The surface covered by the binder ran along the C-terminal helix of a DUF2969 domain-containing protein from Lacticaseibacillus, taking in the loop before that helix and a stretch near the N-terminus. The binder, a helical minibinder of 83 residues, met it chiefly with its second and third helices. Every structure described here, and every gain, loss or lack of change, was estimated by computation rather than measured.

Target sequence: MAKERNIKVTQADETRNGHTVSVLKIGDREIGFIEPDGTRFSAFVAGSTKPNRFKTLDAAVNALIAEYHLHQG

Starting binder sequence: MSARARAREHRRLVRRNRRLLRRMRREAERLEGFMSPREAENLYGAVDALLGILEIADDLRPVIAEIEEALRRLQAVQRRAAQ

Each design was made from the parent sequence, meaning the best binder up to that point, and was compared with it.

The first mutation, E69->T, replaced a third-helix glutamate that rested against target L70 and H71. Predicted affinity fell, and no reliable bound arrangement emerged. The short, branched threonine may have been unable to reach the end of the target helix.

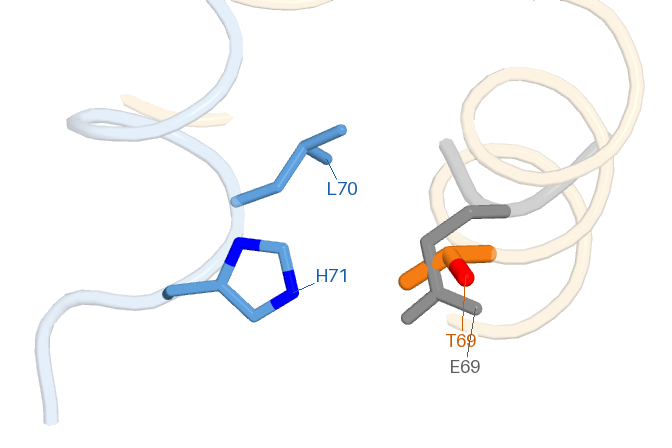
E69->T is shown near target L70 and H71, with the old side chain gray, the new one orange and target residues blue. In every panel, a dashed line is a polar contact in that particular model; a bond that most other predictions lack is treated as absent in the text.

Y44->F removed the hydroxyl from a second-helix tyrosine that had no consistent contact with the target. Predicted affinity rose, and this design became the parent sequence. The phenylalanine lay against target R5, perhaps because a ring without a hydroxyl to solvate settled more easily along the arginine.

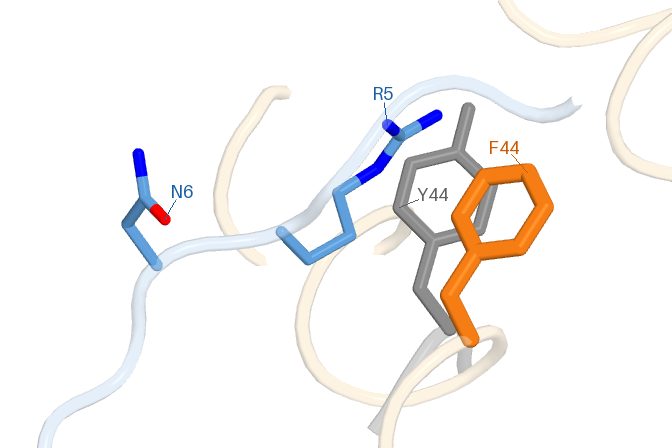
Y44->F is shown with target R5 and N6.

A49->G took away a second-helix methyl group that sat against target I65 and A66. The result was a steep fall in predicted affinity, with the binder's placement left uncertain. Glycine probably both opened a gap in a close nonpolar contact and loosened the helix.

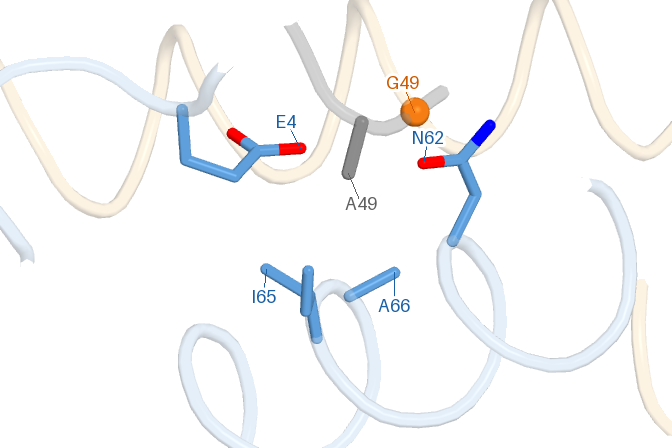
A49->G is shown among target E4, N62, I65 and A66.

N42->L altered a second-helix asparagine that touched target H69 and G73, hydrogen bonding to the histidine and to the glycine backbone. Predicted affinity fell sharply, and the complex could not be modelled with confidence. Leucine is similar in size but its side chain cannot hydrogen bond, which suggested that polarity mattered here.

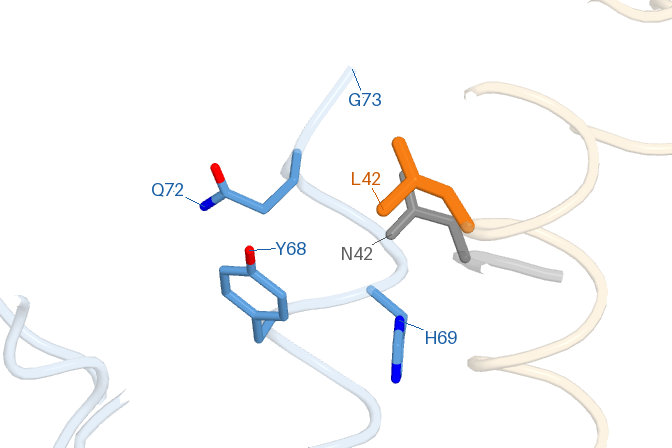
N42->L is shown with target Y68, H69, Q72 and G73.

N42->R put a long, positively charged residue in place of the same link to target H69 and G73. Again predicted affinity fell a long way, and no dependable pose was found. Arginine donates hydrogen bonds readily, but it probably carried its donors too far out for these partners.

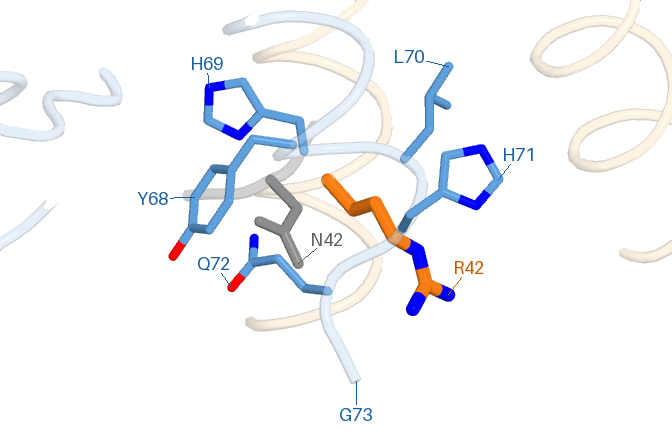
N42->R is shown beside target residues Y68 through G73.

In A46->P, proline replaced a second-helix alanine in contact with target L70. A large fall in predicted affinity followed, leaving no trustworthy structure to inspect. Proline lacks the backbone amide hydrogen that a helix needs, so it likely distorted the segment facing the target.

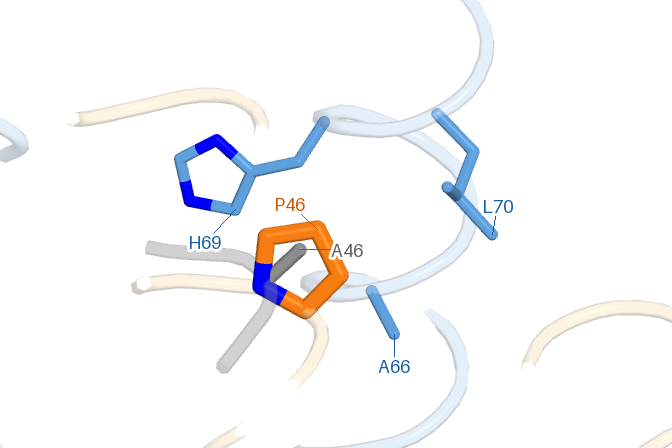
A46->P is shown with target A66, H69 and L70.

R25->D reversed the charge of a first-helix residue that only grazed target A2 and K3. Predicted affinity held about level, and the parent sequence was retained. The aspartate formed a salt bridge with target R5, while binder E32 lost its own bridge to that arginine. One ion pair had apparently been traded for another.

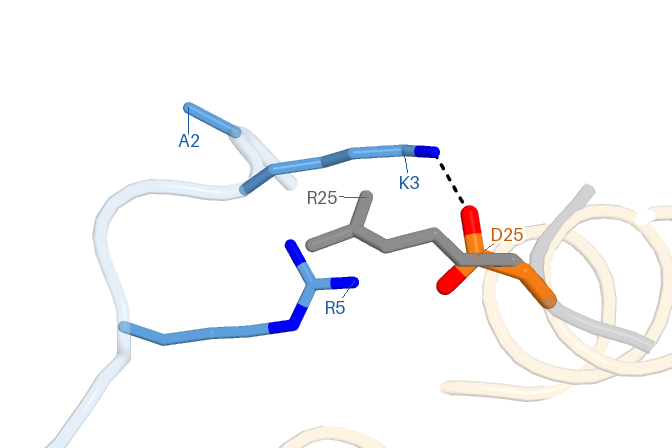
R25->D is shown with target A2, K3 and R5.

N42->Y substituted an aromatic ring for the amide that bonded to target H69 and G73. Predicted affinity fell heavily, and the binder took up no well-defined position. As with arginine, a polar tip on a much larger side chain seemed a poor substitute for the compact asparagine.

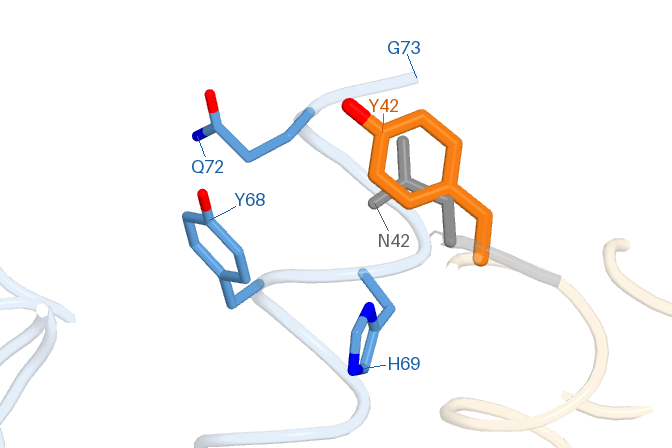
N42->Y is shown near target Y68, H69, Q72 and G73.

N42->D kept the shape of that asparagine, the partner of target H69 and G73, while adding a negative charge. Predicted affinity fell. The aspartate preserved the contact and hydrogen bond with H69 but lost both with G73, and binder R25 came near the like-charged target R5. Loss of the amide's hydrogen-bond donor may have contributed.

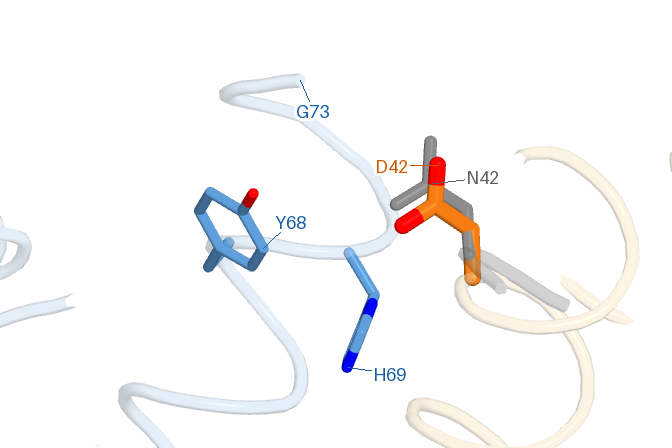
N42->D is shown with target Y68, H69 and G73.

At the end of the second helix, I56->E exchanged an isoleucine lying against target D58 and A59 for glutamate. Predicted affinity rose greatly, giving a new parent sequence. The glutamate touched target K55 and A59, and its backbone hydrogen bonded to that of K55. Binder R38 and A57 gained contacts with target G73 and F54, respectively, while binder D58 left K55. An acidic residue plausibly suited the lysine's surroundings, but no salt bridge to it appeared, and the scattered changes suggested a wider resettling of the binder.

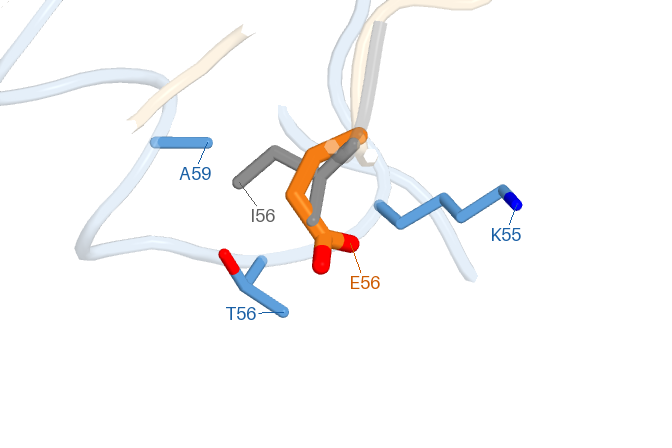
I56->E is shown with target K55, T56 and A59, the old binder superimposed on the new pose.

E66->R changed a third-helix glutamate that touched target L70, hydrogen bonded to target H71 and lay near the negative charge of target E67. Predicted affinity fell, even though the arginine formed a salt bridge with E67 and still reached L70. The bond to H71 disappeared, as did the contact of binder R38 with target G73, and these losses may have outweighed the new ion pair.

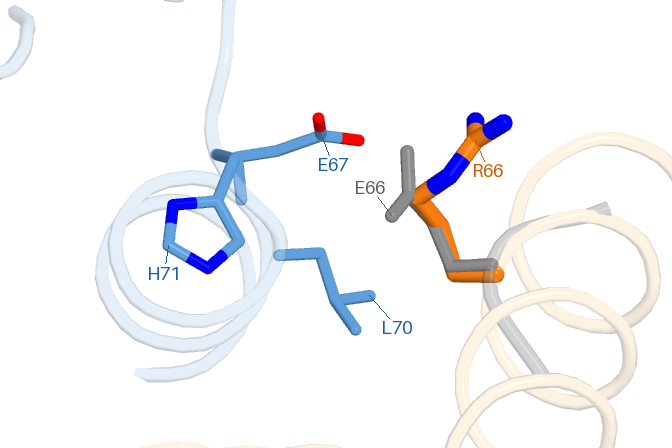
E66->R is shown with target E67, L70 and H71.

E41->R made the same charge reversal in the second helix, where the glutamate leaned on target I7. Here predicted affinity rose, and the mutation was carried forward. The arginine lay against both R5 and I7 of the target, and binder R38 gained a hydrogen bond to the backbone of target G73. The longer side chain probably offered enough contact surface to offset having another arginine as its neighbour.

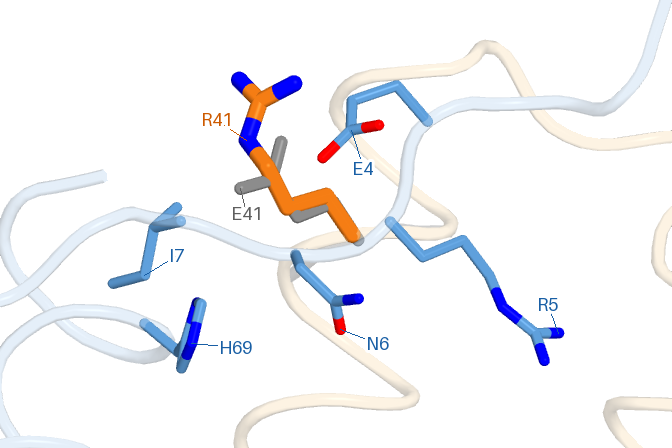
E41->R is shown with target E4, R5, N6, I7 and H69.

The next design combined I53->A and E55->G in the second helix. The isoleucine had contacted target F54, N62 and A63, whereas the glutamate merely brushed target K55. With a rise in predicted affinity, both mutations entered the parent sequence. The alanine still met N62 and A63, the glycine made no lasting contact, and binder E66 gained packing against target E67 and H71. Less bulk may have let the helices seat more comfortably, but neither mutation was tested alone.

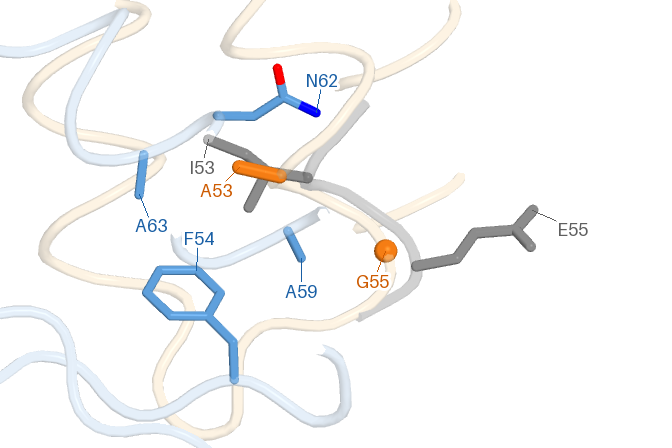
I53->A and E55->G are shown with target F54, A59, N62 and A63.

A70->Y enlarged a third-helix alanine that scarcely reached target L70. Predicted affinity fell markedly. The tyrosine found no stable partner on the target, binder E32 and F44 lost their interactions with target R5, and binder E66 no longer packed against target E67. Such distant losses suggested that accommodating the ring had shifted the binder's helices.

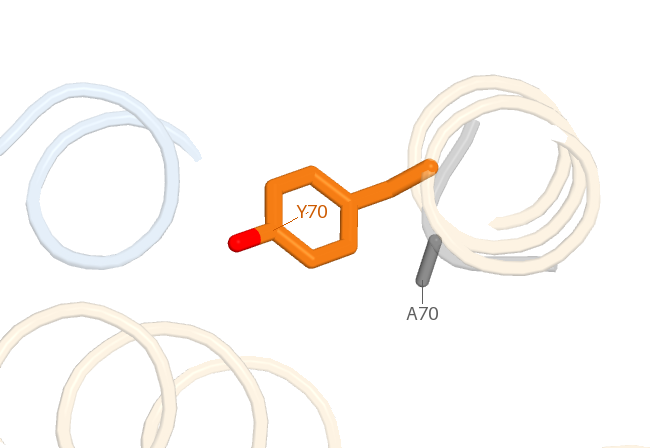
A70->Y is shown with the old binder superimposed on the new pose and no target residue near enough to draw.

N42->D was then made in the current parent sequence, whose asparagine still hydrogen bonded to target H69 and G73. This time predicted affinity was essentially unchanged, and asparagine was kept. The aspartate bonded only to H69 but now stayed in contact with G73 as well. The mutations adopted in between may have made the bond to the G73 backbone more dispensable.

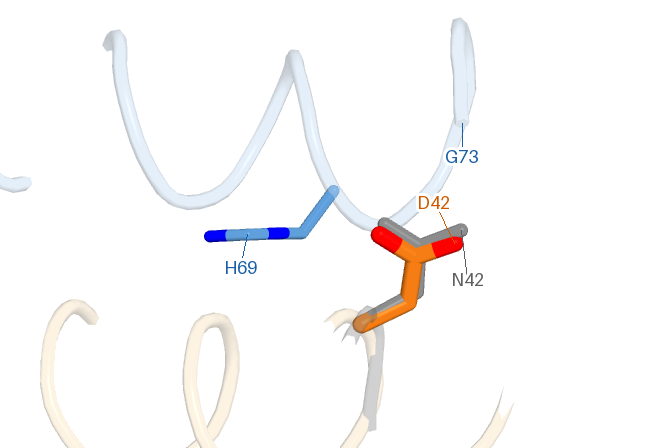
N42->D is shown with target H69 and G73.

G45->L added a nonpolar side chain where a second-helix glycine had only skimmed target H69. There was little change in predicted affinity, and the mutation was not adopted. The leucine reached target R5, I7 and H69, and binder E32 met target K3, but binder R41 lost its contact with I7. The new packing seemed largely to substitute for what it displaced.

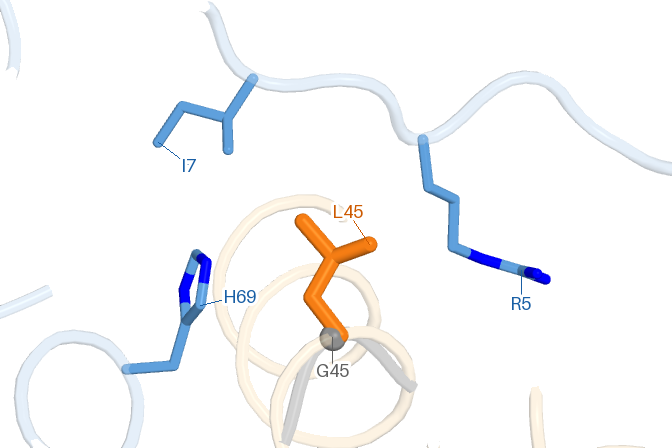
G45->L is shown with target R5, I7 and H69.

The best design of the series therefore carried E41->R, Y44->F, I53->A, E55->G and I56->E. Its predicted affinity was far above that of the starting binder, and its interface was modelled with confidence.

Final binder sequence: MSARARAREHRRLVRRNRRLLRRMRREAERLEGFMSPREARNLFGAVDALLGALGEADDLRPVIAEIEEALRRLQAVQRRAAQ

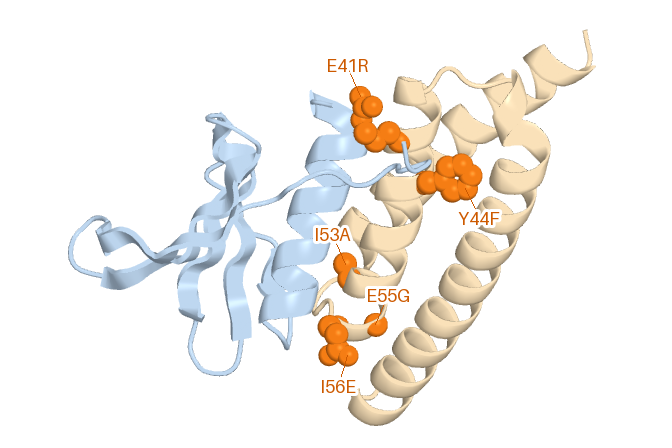
The whole final complex is shown with the target pale blue, the binder pale orange and the side chains that differ from the start as orange spheres.

Overall, the predictions favored a nonpolar, mostly small-residue face against the target helix, with binder A46, A49, L50 and A53 covering target N62, A63, I65, A66 and L70. Alanine at 53 was supported only in company with glycine at 55. Near the target's C-terminus, they favored a compact polar residue at binder position 42, most reliably asparagine, alongside hydrogen bonds from binder R38, E66 and R73. At the other end, glutamate was preferred to isoleucine at binder position 56, and nearby binder D58 formed salt bridges with target R40 and R53. Around target R5, the preferred binder residues were R41 and F44, with E32 supplying a countercharge.

The predictions disfavored proline at binder position 46, glycine at 49, greasy or large residues at 42, threonine at 69 and a bulky ring at 70. An extra salt bridge or nonpolar contact, as at binder positions 25, 45 and 66, brought no predicted gain when an existing interaction was lost in the exchange.